Engineer: The target is a STAS domain-containing protein from Actinocrinis: MSGSTRKDTLVLTTTNEPPGLSVSGVLDIPDVDAFSLALHEAATRVEGNVSVDLSGLRAACAEGLLAMVNAARRLASEDRQLIARSLSTPQRQLLKLAGWDRAPGLVVAE

The starting minibinder is: MKNFLILLAKLLKHFGGKIDESDRDKLFIEFLKLVREIRKKKGKKPSAFFFTFDDDDIDDEEFEEAIKKLDKELEKYRRRQ

Analyst: Every structure and binding outcome here is computed from a model of the interface, not measured.

Engineer: What does p.Leu8Ile/p.Phe28Asn do to the binder?

Analyst: It ranks far worse than the start, which remains the incumbent. Binder Leu8, in helix 1, rests on target Leu97, while Phe28, in helix 2, lies against target Leu94 and Trp100. The variant has no reliable modelled pose. A small amide probably suits that greasy patch poorly, though Ile8 may share the blame.

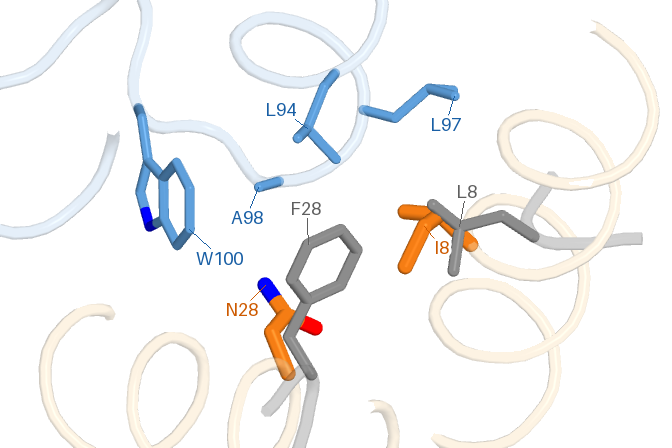
Changes p.Leu8Ile/p.Phe28Asn near target Leu94, Leu97 and Trp100, with old side chains gray, new ones orange and target residues blue. Dashes in these pictures mark polar contacts in a single prediction; the text counts only contacts that most of the models share.

Engineer: How about p.Met1Thr/p.Arg36His/p.Phe49Arg/p.Phe51Lys?

Analyst: Predicted binding is reduced, so the start stays. In the incumbent, Met1 grazes target Pro90 and Gln93, and Arg36 forms a salt bridge with target Glu63. The binder's loop sets Phe49 against target Val26, Asp28, Ala59, Ala60 and Cys61, and Phe51 against Ala59. The variant cannot be placed confidently, but trading rings for charges and shortening the arginine could both hurt.

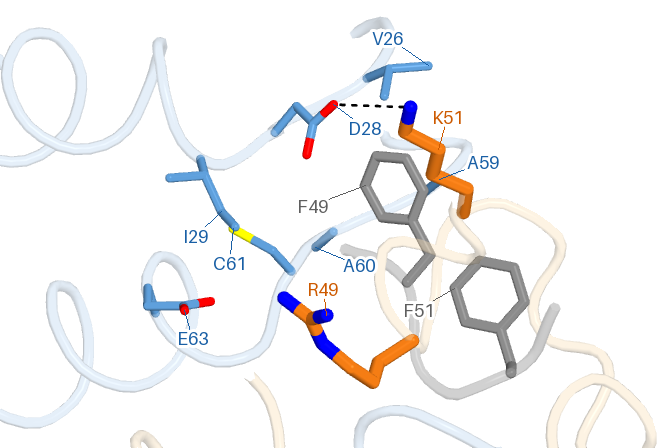
Changes p.Phe49Arg/p.Phe51Lys near target Val26, Asp28 and Ala59.

Engineer: And p.Thr52Glu?

Analyst: It is predicted to improve binding and becomes the incumbent. Neither side chain at this loop position keeps a steady hold on the target. Elsewhere, binder Arg24 gains a hydrogen bond to the backbone of target Ala98, so the benefit may be indirect.

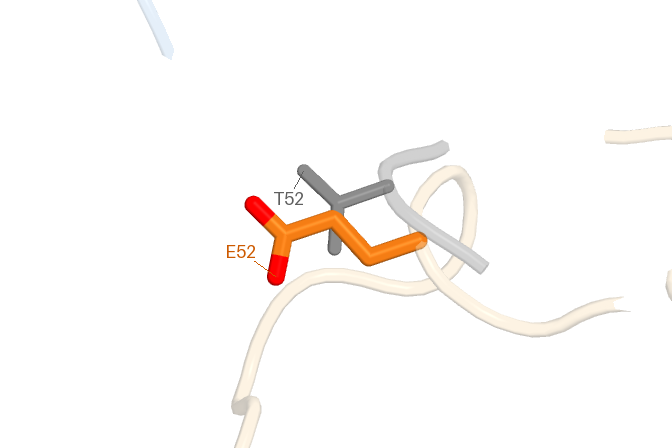
Change p.Thr52Glu, with no target residue close enough to draw.

Engineer: What happens with p.Asp25Glu/p.Phe28Tyr/p.Phe50Met/p.Phe51Tyr?

Analyst: That scores below the incumbent and is dropped. In helix 2, Glu25 preserves the aspartate's salt bridge to target Arg73 and hydrogen bond to Trp100, but leaves Leu66. Met50 keeps target Leu94 and gives up Pro90, and binder Arg24 loses its bond to Ala98. Tyr28 adds target Ala62 and Ala98, and Tyr51 adds Pro90, so touching more residues is evidently not enough.

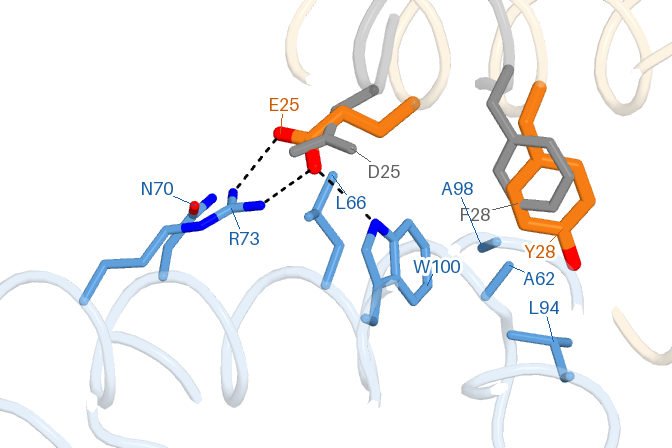
Changes p.Asp25Glu/p.Phe28Tyr near target Leu66, Arg73, Leu94 and Trp100.

Engineer: How does p.Leu12Met fare?

Analyst: The variant is expected to be a stronger binder and is carried forward. This helix 1 position switches its contact from target Leu97 to Ala98. Methionine is still hydrophobic, but longer and unbranched, which may let it settle more comfortably there.

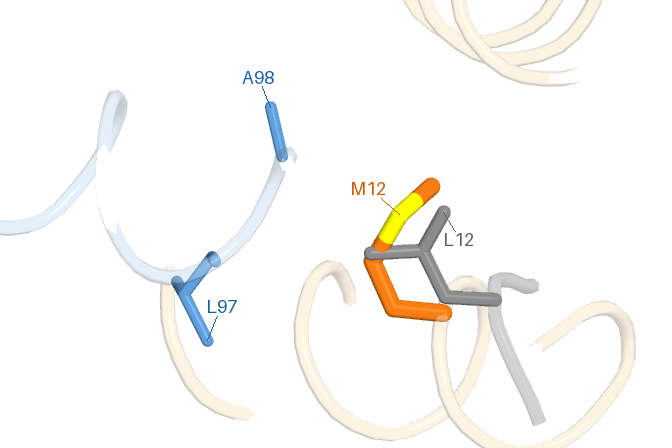
Change p.Leu12Met beside target Leu97 and Ala98.

Engineer: What about p.Leu5Ile/p.Leu8Phe/p.Phe28Lys/p.Arg36Leu?

Analyst: It ranks far worse and is discarded. Binder positions 5 and 8 go from packing against target Leu97 to merely brushing it. Lys28 hydrogen-bonds to the target's Ala98 backbone but abandons Leu94 and Trp100, and Leu36 cannot pair with target Glu63. The pose shifts, and binder Lys33 takes up that salt bridge. Poorer hydrophobic packing is a plausible cause, though no single change is isolated.

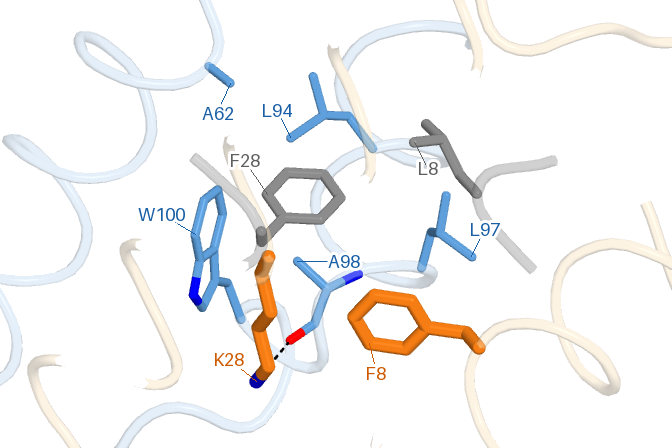
Changes p.Leu8Phe/p.Phe28Lys near target Leu94, Leu97, Ala98 and Trp100.

Engineer: What is the effect of p.Ile29Lys?

Analyst: It is predicted to impair binding, so Ile29 stays. From helix 2, the isoleucine covers target Ala62, Glu63 and Leu66, while lysine reaches only Leu66 and forms no salt bridge with Glu63. Binder Asp25 also stops packing against target Trp100. This spot seems to need nonpolar bulk, despite the nearby acid.

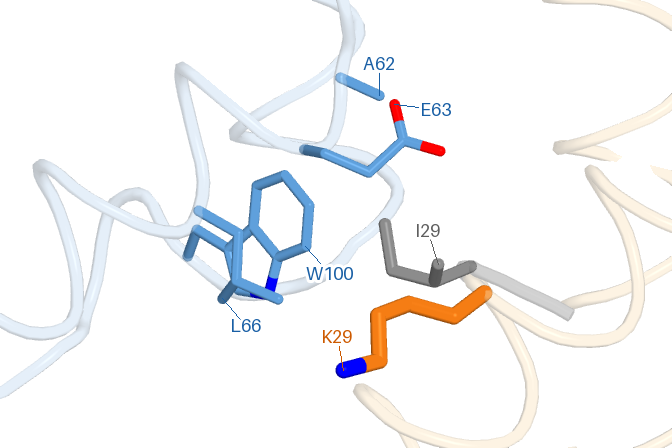
Change p.Ile29Lys near target Ala62, Glu63 and Leu66.

Engineer: And p.Arg24Tyr/p.Ala48Phe?

Analyst: Predicted binding is greatly reduced, and the incumbent stands. Tyr24 loses the arginine's hydrogen bond to target Ala98 and finds no lasting replacement. In the loop, Phe48 contacts target Asp28 where alanine touched target Ile29, and binder Phe49 loses Asp28. The added ring may crowd its neighbour, but either change could be responsible.

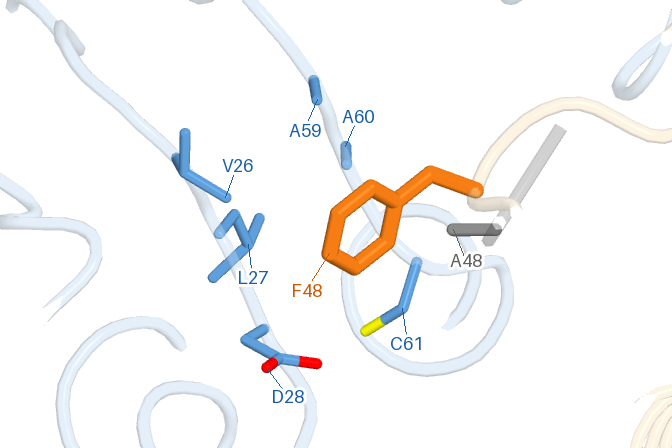
Change p.Ala48Phe near target Asp28 and Ala59, with the old binder laid onto the new pose.

Engineer: Where does p.Ser22Gln/p.Asp23Phe land?

Analyst: It scores above the incumbent and replaces it. Both positions are in helix 2, and neither had a steady target contact. Gln22 now just reaches target Arg73, while Phe23 still has none. The contacts do little to explain the gain.

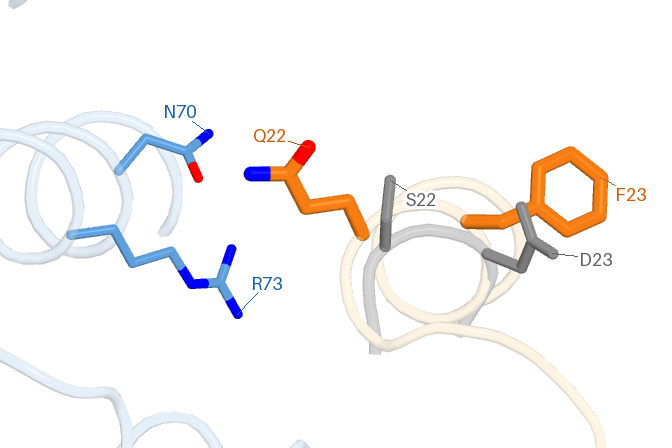
Changes p.Ser22Gln/p.Asp23Phe near target Asn70 and Arg73.

Engineer: What does p.Leu5Ala do?

Analyst: A weaker binder is expected, so the leucine remains. Leu5 spans target Gln93 and Leu97 from helix 1, whereas alanine retains only Leu97. A methyl group is probably too short to cover this stretch of the target's helix.

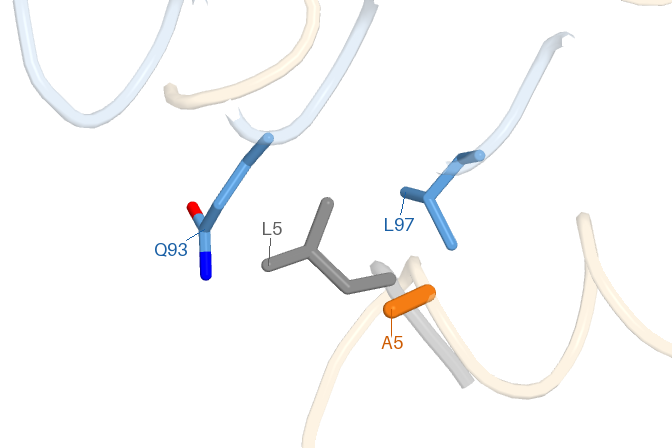
Change p.Leu5Ala beside target Gln93 and Leu97.

Engineer: How about p.Met12Tyr/p.Gln22Leu/p.Asp25Met/p.Lys33Pro?

Analyst: It ranks far worse and is set aside. No dependable pose emerges, so only the old contacts are known: Met12 on target Ala98, Gln22 and Lys33 lightly on target Arg73 and Glu63, and Asp25 on target Leu66, Arg73 and Trp100. Methionine cannot reproduce Asp25's salt bridge, and proline may disrupt helix 2. Both are suspects, but neither is tested alone.

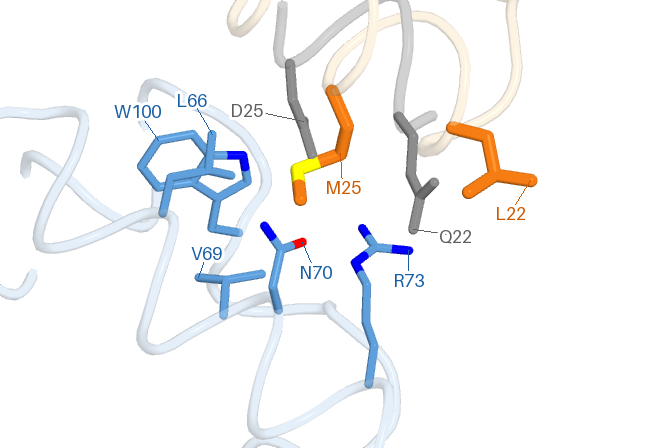
Changes p.Gln22Leu/p.Asp25Met near target Leu66, Arg73 and Trp100.

Engineer: And p.Gly16Arg?

Analyst: Predicted binding is essentially unchanged, and the incumbent keeps its glycine. This loop position has no stable target contact either way. Binder Arg24 regains its hydrogen bond to target Ala98 and nestles against Ala98 and Gly99, while binder Met12 loses Ala98. Those shifts may cancel.

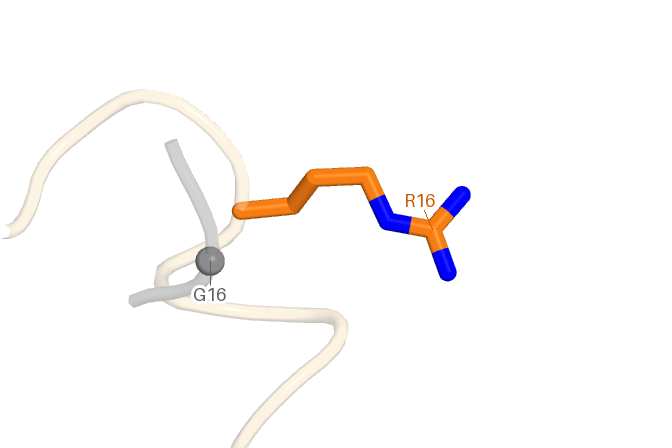
Change p.Gly16Arg, with the old binder laid onto the new pose and no target residue close enough to draw.

Engineer: What comes of p.Leu8Phe/p.Phe49Tyr?

Analyst: The pair scores far below the incumbent and is not kept. Phe8 still meets target Leu97, but binder Leu5 loses target Gln93 and Met12 loses target Ala98. Tyr49 holds target Val26, Ala59 and Ala60 while losing Asp28 and Cys61. The larger side chain may unsettle helix 1, or the added hydroxyl may fit the loop's site badly.

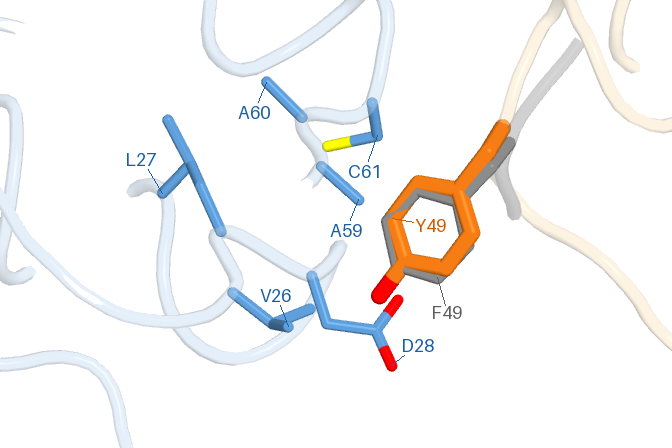
Change p.Phe49Tyr near target Val26, Asp28, Ala59 and Cys61.

Engineer: What about p.Ile29Leu/p.Leu34Ile/p.Ser47Val/p.Phe49Gly?

Analyst: It is expected to be a much weaker binder, so the incumbent holds. Leu29 keeps the isoleucine's contacts, and positions 34 and 47 have no steady ones before or after. Gly49 only skims target Ala59 and Ala60, and binder Ala48 slips off target Ile29. Removing the ring is the likeliest cause, although it is not isolated.

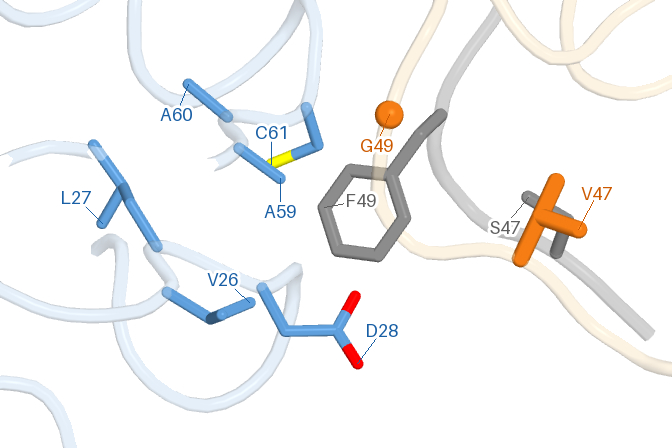
Changes p.Ser47Val/p.Phe49Gly near target Val26, Asp28, Ala59 and Ala60.

Engineer: How does p.Glu21Trp/p.Phe50Asn compare?

Analyst: It ranks far worse and is dropped. In helix 2, Trp21 still leans on target Arg73 but lacks the glutamate's salt bridge. Asn50 lets go of target Pro90 and Leu94, and binder Phe51 moves from Ala59 to Leu94. Losing the charge pair and the hydrophobic contact could each contribute.

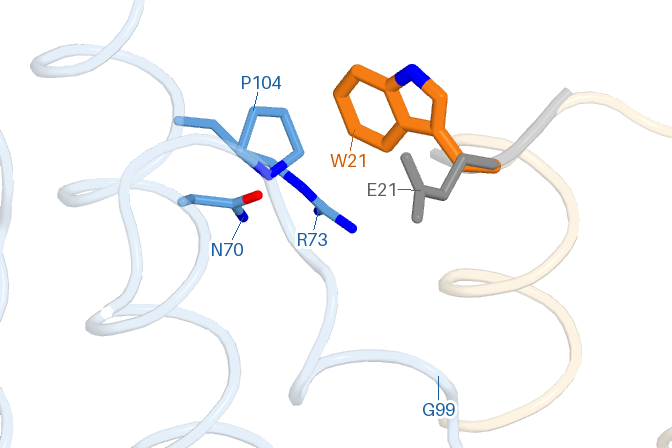
Change p.Glu21Trp near target Asn70, Arg73 and Pro104.

Engineer: And p.Leu32Phe?

Analyst: It ranks about level, so Leu32 stays. The leucine, in helix 2, hardly reaches target Ala62, while phenylalanine sits against both Ala62 and Leu94. Binder Arg36 gains target Ile29, but binder Leu5 loses target Gln93. There seems to be room for a ring, without a net reward.

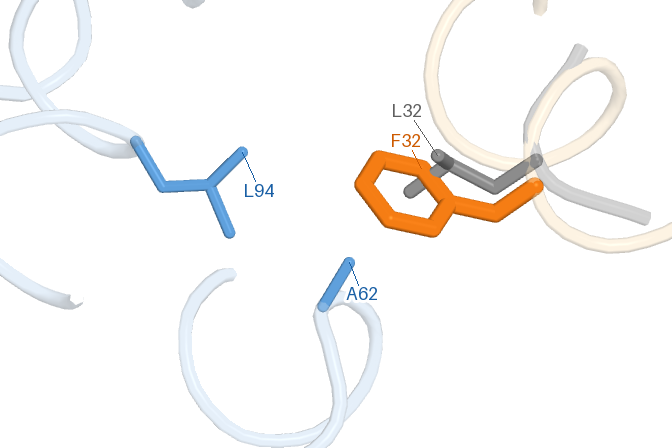
Change p.Leu32Phe beside target Ala62 and Leu94.

Engineer: What does p.Leu5Met/p.Ala9Lys/p.Gly16Arg/p.Phe51Ser give?

Analyst: Predicted binding is improved, and this becomes the incumbent. Met5 adds target Pro90 to Gln93 and Leu97. Lys9 lies against target Leu97, which alanine only grazed, presumably using its hydrocarbon stem. Ser51 trades target Ala59 for Pro90, and Arg16 still makes no steady contact.

Elsewhere, binder Phe28 gains target Leu97, Phe50 gains Leu65 and Arg24 bonds to Ala98, while Met12 loses Ala98 and Phe49 loses Cys61. Fuller coverage around target Leu97 may explain the result. No one change can take the credit, though p.Gly16Arg alone was neutral.

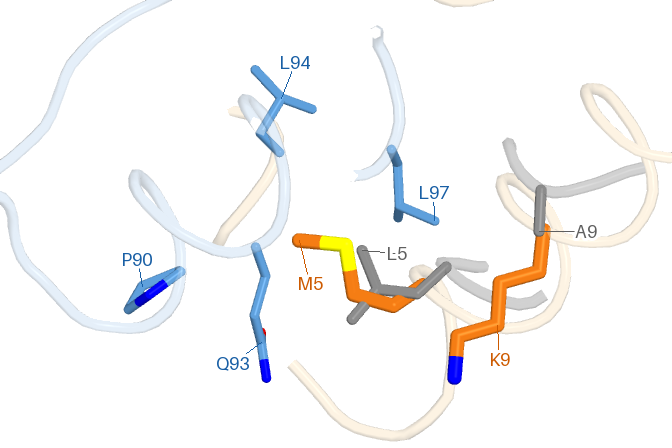
Changes p.Leu5Met/p.Ala9Lys near target Pro90, Gln93 and Leu97.

Engineer: Which design is best overall?

Analyst: That one, which ranks far better than the start and has a confidently predicted interface. It carries p.Leu5Met/p.Ala9Lys/p.Leu12Met/p.Gly16Arg/p.Ser22Gln/p.Asp23Phe/p.Phe51Ser/p.Thr52Glu.

Its sequence is: MKNFMILLKKLMKHFRGKIDEQFRDKLFIEFLKLVREIRKKKGKKPSAFFSEFDDDDIDDEEFEEAIKKLDKELEKYRRRQ

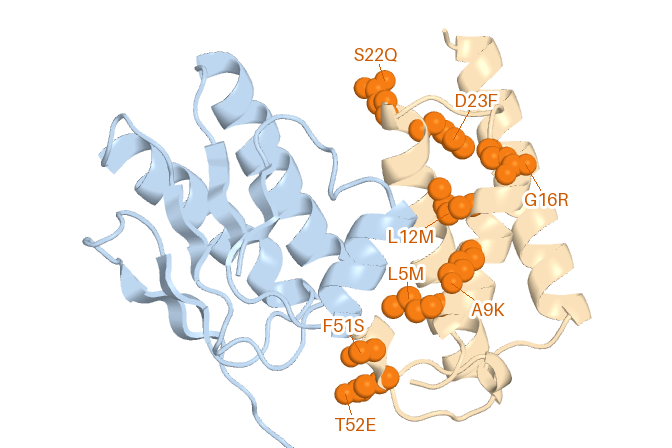
The final complex, with the target pale blue, the binder pale orange and side chains that differ from the start as orange spheres.

Engineer: So what does this target want from a binder?

Analyst: The predictions favor broad nonpolar coverage with a few polar anchors. On the binder, that means a long hydrophobic side chain at 5, leucine at 8 and phenylalanine at 28 around target Leu94 and Leu97, plus an aliphatic residue at 29 over target Ala62 and Leu66. In the loop, Phe49 covers target Val26, Ala59 and Ala60, and Phe50 covers target Leu65, Pro90 and Leu94, while position 51 can be small.

The favored anchors are acids at binder 21 and 25 facing target Arg73, with Asp25 also bonding to Trp100, Arg24 at the target's Ala98 backbone, and Arg36 opposite target Glu63.

The clearest things to avoid are alanine at binder 5 and lysine at 29, each predicted to impair binding on its own. Replacing Leu8, Phe28, Phe49 or Phe50, or removing an anchor, also ranks worse every time, but only in combined changes, so those warnings are less certain.